# Reading a minibinder interface on a Prevotella transferase

The binder covered a mixed surface of helices, strands and loops on its target, a 4'-phosphopantetheinyl transferase domain-containing protein from Prevotella.

Target sequence: MRSSINYPAKDVVLGVLEIAIGREAEKQGEIELLRQMLGYDVVLIHNKDGKPFIKGYNISISHTKGFVAILLSRHLQVGIDIEYHSDRIQKIAQRFLRSDEKYTLTSDLLTVWCAKEAVYKLFSEQHLTYQEMKVDVMNRQLLNLKTNVIIDFVLSVYSKYIMVTCWRNNKKRV

Starting minibinder, 74 residues: MDSSALDRSVQGQAVRKFGIDLDELEEFLEDNGLREADSDEIYELVEKFMKKNYSGFSEKDLDNLFQFVIRKFR

Co-folded model of the target and the binder:
């Protein structure tokens, strides 16, 4: 069992756990990784839209082939996505690219896809479409066109997958 | 409130338009390797599901359902 726990920012905890392939391994891996990250067992639930929740934390979860990743914060909204390296992303580029996103290289396309998935989770209440997000790969930024908010994201490149993480202060008057 | 907000979104339009049974869709996806699939393979599964069960769907319907599946079941 190979895992890592990192602290990319104050009040942000990142965990990655290597897992076997399959639904049961993913479910067990989420629980095990959460236990390692928190130091106690928690109940993980999902709402009707598939969004995960645990008591006391904002959480984002992503799986790819052989890995589970979790981003936690007590107070910040968080978003994470991990994606296995594959040229197959080329086949669906037109489904997620905006017409003004001029990316063609597999690495750029994976970054755009991964960033849009992570930021969707960051702003989960907005249900952003792919067309409502514009990614600037060079500057590691995503423009939320629904709200005109710019989100910085962190791209990490590993041998088997890439990872995008993002977080923001959810300090809003309601 | 917060319940079924994704179902009411633009991404949920295909589900509503065709009256897609979400349990049936989920079962199909799981039986056909959703957990091992890359994103393009998921698009192919969505297309296969629609071709098997419906006619008269557009590319926009497929795009909406694809986004829904990614959001709901991944």
């Amino acid at each position: 069992m190979r895992s890592s726990i990192n602290y990319p920012a104050k009040d942000v905890v990142l965990g990655v756990l290597e897992i076997a392939i399959g639904r049961e391994a993913e479910k067990q891996g989420e629980i095990e990784l959460l236990r390692q990250m928190l130091g106690y067992d928690v109940v993980l639930i999902h709402n009707k839209d598939g969004k995960p929740f645990i008591k006391g934390y904002n959480i984002s979860i992503s799986h790819t082939k052989g890995f589970v990743a979790i981003l936690l914060s007590r107070h910040l909204q968080v978003g994470i996505d991990i994606e296995y390296h594959s040229d197959r992303i080329q086949k669906i580029a037109q489904r997620f690219l905006r017409s003004d996103e001029k990316y063609t290289l597999t690495s750029d396309l994976l970054t755009v896809w991964c960033a849009k998935e992570a930021v969707y989770k960051l702003f989960s209440e907005q249900h952003l479409t792919y067309q409502e997000m514009k990614v600037d790969v060079m500057n590691r930024q995503l423009l939320n066109l629904k709200t005109n908010v710019i989100i910085d994201f962190v791209l990490s490149v590993y041998s088997k997958y890439i990872m995008v993480t993002c977080w923001r202060n959810n300090k809003k008057r309601v | 409130m917060d319940s079924s907000a994704l179902d009411r979104s633009v991404q949920g339009q295909a589900v509503r338009k065709f009256g897609i049974d979400l349990d049936e869709l989920e079962e199909f996806l799981e039986d056909n390797g959703l957990r091992e699939a890359d994103s393009d393979e998921i698009y192919e599964l969505v297309e296969k599901f629609m071709k098997k069960n419906y006619s008269g769907f557009s590319e926009k319907d497929l795009d909406n359902l694809f986004q829904f599946v990614i959001r709901k079941f991944r």

On the target, basic Arg88 and Arg95 lay beside a hydrophobic patch formed by Ile92, Trp113 and Tyr130. The site also took in Glu117, Tyr120 and the regions around Arg23, Asp49 and His127. Every structure and binding effect described here was computed, not measured.

## 1. Glu36Arg

Binder Glu36, in a loop, rested against target Ile21. In silico, the Glu36Arg candidate's affinity was on par with that of the starting design, which was retained. Arginine touched the same isoleucine, so this contact was probably indifferent to charge.

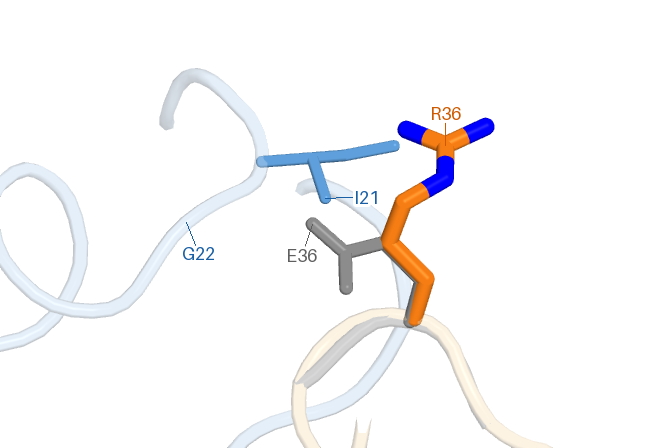
Glu36Arg near target Ile21 and Gly22, with the old side chain in gray, the new one in orange and target residues in blue. The close-ups each come from a single predicted structure, whose polar contacts are dashed; a bond that most other predictions lack is treated as absent in the text.

## 2. Arg35Met

In the same loop, binder Arg35 formed a salt bridge with target Glu26 but lay against the like-charged Arg23. According to the prediction, Arg35Met bound about as well as the start, and it was set aside. Methionine kept only the Arg23 contact; losing an attraction and a repulsion together may have balanced out.

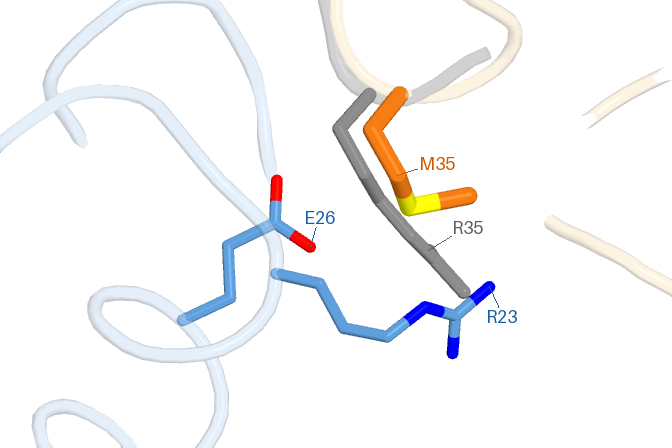
Arg35Met beside target Arg23 and Glu26.

## 3. Gln67Gly

Binder Gln67, in helix 4, leaned on target Tyr130. There was reason to expect that Gln67Gly left binding about the same, and it was not kept. Glycine only grazed the tyrosine, and binder Gln11 lost its hydrogen bonds to the target backbone, suggesting that neither interaction was essential.

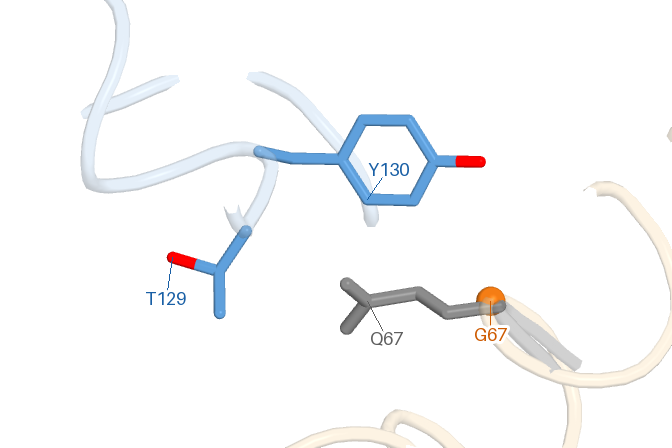
Gln67Gly with target Thr129 and Tyr130.

## 4. Asp63Tyr

Binder Asp63, also in helix 4, made a salt bridge with target Arg95. The Asp63Tyr candidate was predicted to associate far less readily than the start and was dropped. Tyrosine lay against target Arg95 and Tyr130, but a bulky neutral ring apparently could not replace the charge pair.

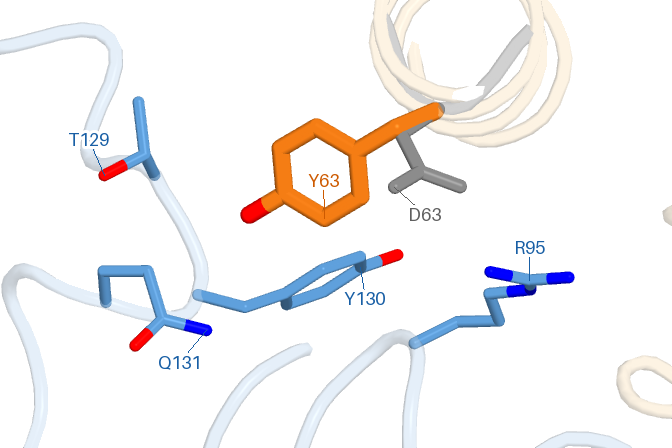
Asp63Tyr with target Arg95, Thr129, Tyr130 and Gln131.

## 5. Val10Pro and Glu41Gln

Binder Val10, in helix 1, brushed target Thr129, while Glu41, in helix 3, formed a salt bridge with target Arg88. Predicted affinity with Val10Pro and Glu41Gln stayed about the same, so the start remained the best design so far. Proline made no lasting contact, and glutamine still touched Arg88. The lost bridge may have been dispensable because binder Asp38 and Asp40 also paired with that arginine.

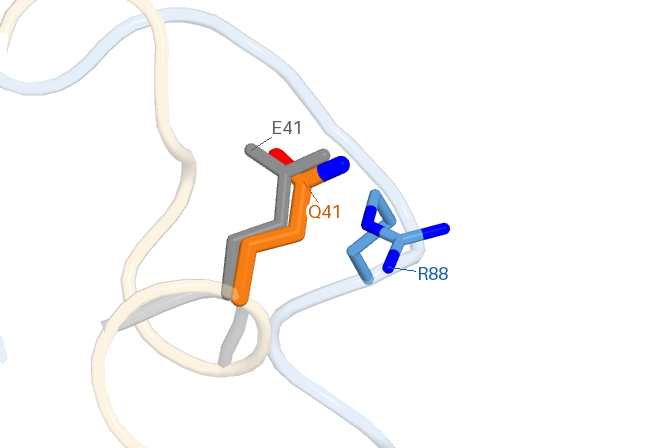
Glu41Gln beside target Arg88.

## 6. Gln67Val

Gln67Val replaced the helix 4 glutamine that lay against target Tyr130. In silico, affinity declined relative to the start, and the mutation was discarded. Valine still reached Tyr130, but binder Phe66 no longer did. Binder Gln11 lost its hydrogen bonds too, although that had cost nothing with glycine at position 67. Valine's branching close to the backbone may have disturbed the neighboring aromatic packing.

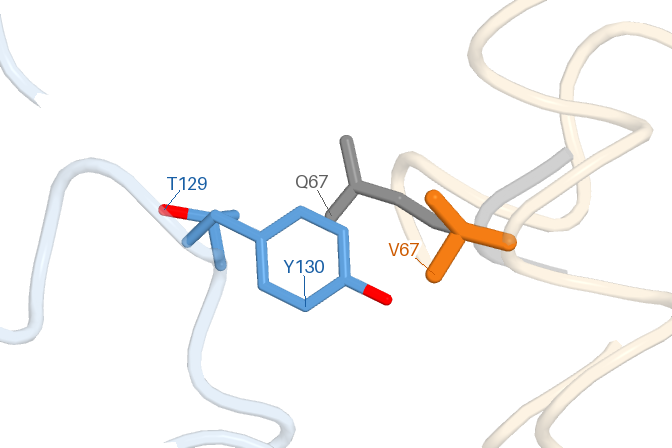
Gln67Val with target Thr129 and Tyr130.

## 7. Gln11Ser and Phe66Ile

Binder Gln11, in helix 1, hydrogen-bonded to the backbone of target His127 and Leu128, while Phe66, in helix 4, nestled against target Trp113 and Tyr130. According to the prediction, the candidate with Gln11Ser and Phe66Ile bound far worse than the start, and neither mutation was kept. Both smaller side chains lacked steady contact with the target. Lost aromatic packing was a plausible cause, given that candidate 3 tolerated losing the Gln11 bonds, but neither mutation was tested alone.

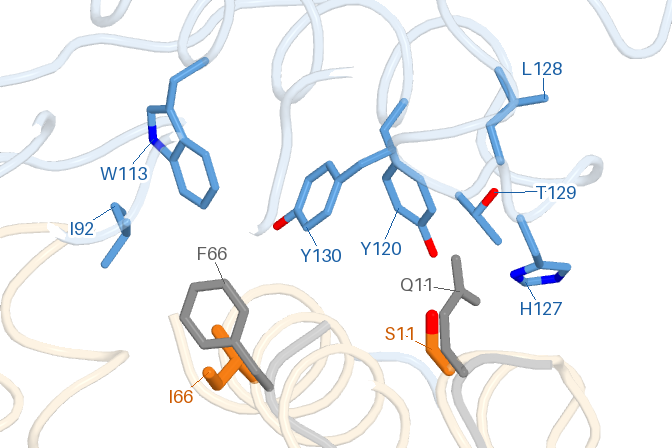
Gln11Ser and Phe66Ile with target residues including Trp113, His127, Leu128 and Tyr130.

## 8. Glu41Gln and Arg71His

Binder Glu41 paired with target Arg88. Binder Arg71, in helix 4, formed a salt bridge with target Glu117, touched Tyr120 and Tyr130, and hydrogen-bonded to the Leu128 backbone. There was reason to expect that Glu41Gln with Arg71His strengthened binding, and this became the best design so far.

Gln41 stayed against Arg88, while His71 hydrogen-bonded to Glu117 and rested on Tyr120. Binder Gln67 now bonded to the Leu128 backbone. The compact histidine may have let its neighbors settle differently, but the gain belonged to the pair.

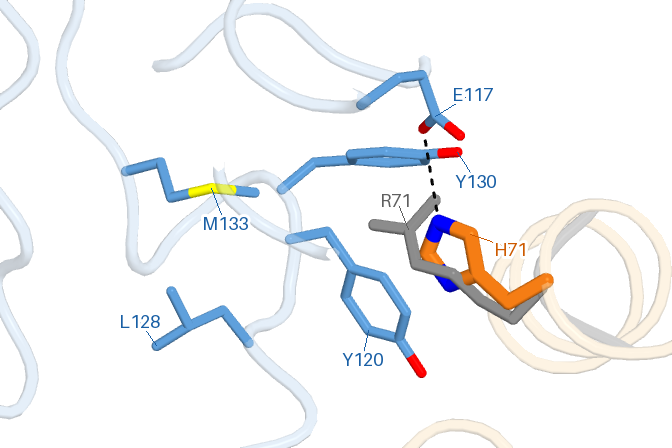
Arg71His with target Glu117, Tyr120, Leu128 and Tyr130.

## 9. Asp40Ser

Binder Asp40, in helix 3, contacted target Arg88, Lys91 and Ile92, forming a salt bridge with the arginine. The Asp40Ser candidate was modelled as associating about as readily as candidate 8 and was not adopted. Serine still met Arg88 and Ile92, suggesting that this position did not need a charge.

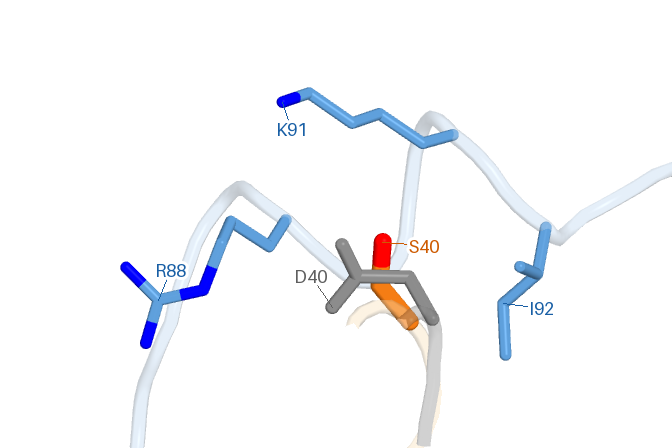
Asp40Ser with target Arg88, Lys91 and Ile92.

## 10. Ala5Asp and His71Arg

Binder Ala5, in the opening loop, touched target His127, and binder His71 engaged target Glu117 and Tyr120. Predicted affinity with Ala5Asp and His71Arg stayed level with candidate 8, which was retained. Asp5 kept its contact and added a backbone hydrogen bond to target Asp49; Arg71 recovered the Glu117 salt bridge. Either histidine and arginine served similarly, or the two mutations offset each other.

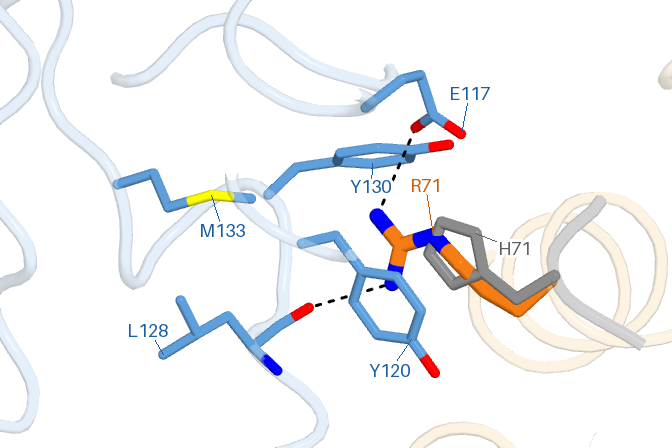
His71Arg with target Glu117, Tyr120, Leu128 and Tyr130.

## 11. Asp40Ala

Asp40Ala removed the binder carboxylate that paired with target Arg88, beside Lys91 and Ile92. In silico, affinity improved over candidate 8, and the mutation was carried forward. Alanine sat against Arg88 and Ile92, and neighboring binder Ser39 gained hydrogen bonds to target Glu83. Serine had removed the same charge without benefit, so the likelier explanation was alanine's nonpolar fit against isoleucine or its preference for helices.

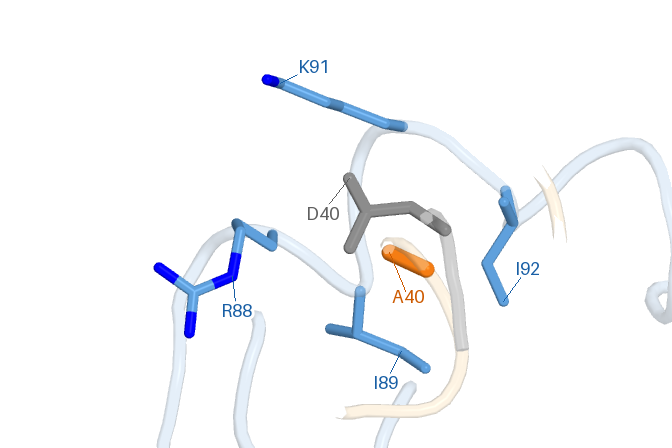
Asp40Ala with target Arg88, Ile89, Lys91 and Ile92.

## 12. Leu6His

Binder Leu6, in the opening loop, touched target Asp49 and hydrogen-bonded to it through the backbone. According to the prediction, Leu6His bound much like candidate 11, and it was left out. Histidine contacted target Lys48 and Asp49 without that hydrogen bond, perhaps an even exchange.

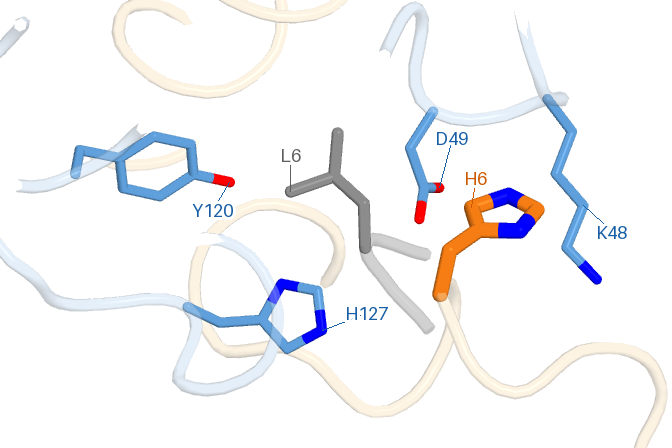
Leu6His with target Lys48, Asp49, Tyr120 and His127.

## 13. Gln41Tyr and His71Trp

Binder Gln41 rested on target Arg88, while binder His71 bonded to target Glu117 and touched Tyr120. There was reason to expect that Gln41Tyr with His71Trp weakened binding, so candidate 11 stood. Tyrosine found no stable partner. Tryptophan kept Tyr120 and reached target Lys51, Lys121, Ser124 and the Asp49 backbone, but lost Glu117. The larger rings may have fitted poorly, though their effects could not be separated.

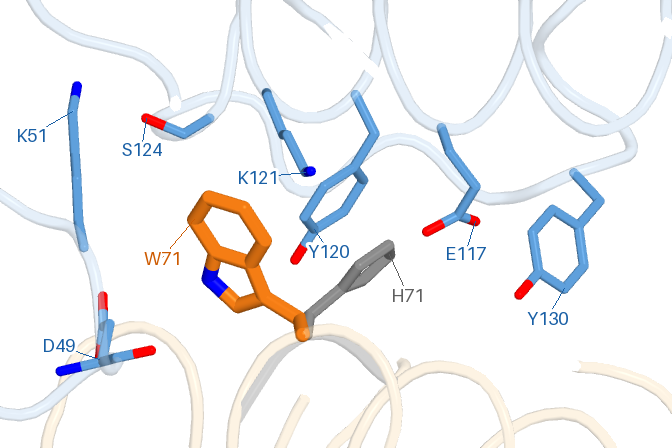
His71Trp with target Asp49, Lys51, Glu117, Tyr120, Lys121 and Ser124.

## 14. Ser3Asp

In the best design so far, binder Ser3, in the opening loop, had no persistent target contact. The Ser3Asp candidate was predicted to associate about as readily and was not kept. Aspartate also made no lasting contact, which probably explained the indifference.

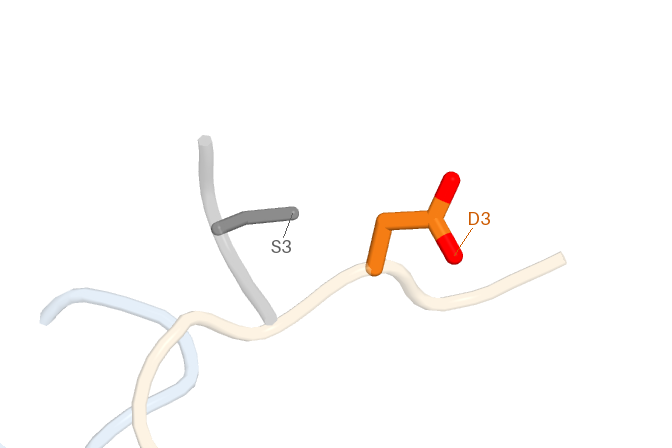
Ser3Asp, with the old binder laid onto the new pose and no target residue close enough to draw.

## 15. Ser39Pro

Binder Ser39, at the beginning of helix 3, hydrogen-bonded to target Glu83 and Trp113 and lay against the tryptophan. Predicted affinity for Ser39Pro went up relative to candidate 11, and the mutation was kept. Proline gave up the hydrogen bonds and pressed against both residues. Its ring probably suited the tryptophan surface and may have steadied the first turn of the helix.

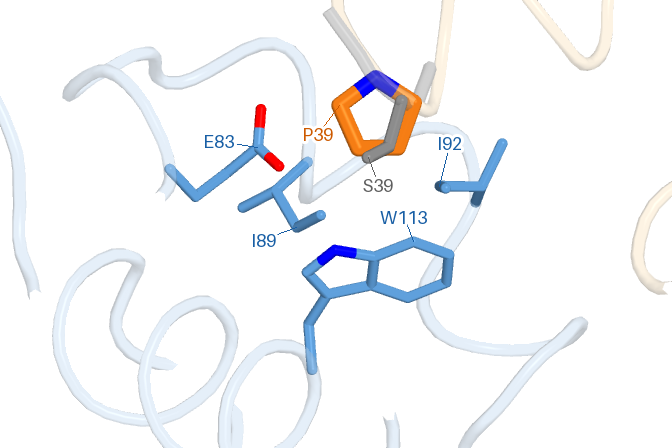
Ser39Pro with target Glu83, Ile89, Ile92 and Trp113.

## What this target wants from a binder

Candidate 15 was the best overall. It carried Ser39Pro, Asp40Ala, Glu41Gln and Arg71His, and its predicted binding was far better than that of the start.

Final sequence: MDSSALDRSVQGQAVRKFGIDLDELEEFLEDNGLREADPAQIYELVEKFMKKNYSGFSEKDLDNLFQFVIHKFR

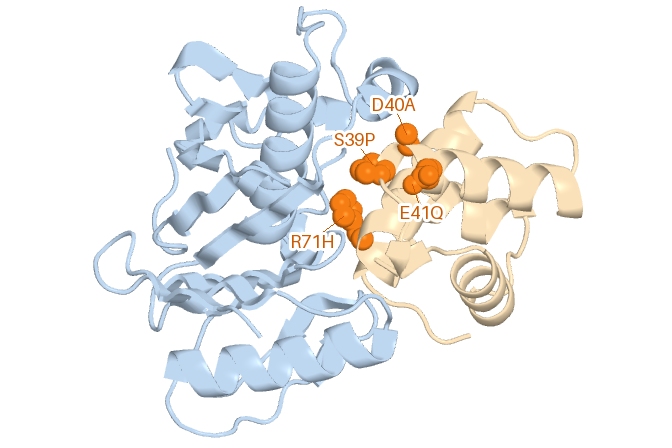
The final complex, with the target in pale blue, the binder in pale orange and side chains that differ from the start as orange spheres.

The predictions favored an interface carried by binder helices 3 and 4. In helix 3, they preferred compact nonpolar residues: proline at 39 against target Trp113, and alanine at 40 against target Ile92. Glutamine sufficed at 41. In helix 4, they favored an acid at 63 facing target Arg95. Less certainly, because the evidence came from paired mutations, they favored an aromatic ring at 66 and histidine or arginine at 71 to engage target Glu117.

The mutations tried at binder loop positions 3, 6, 35 and 36 made little computed difference. The predictions argued against tyrosine at 63, valine at 67, shrinking 11 and 66 together, and placing large aromatics at both 41 and 71.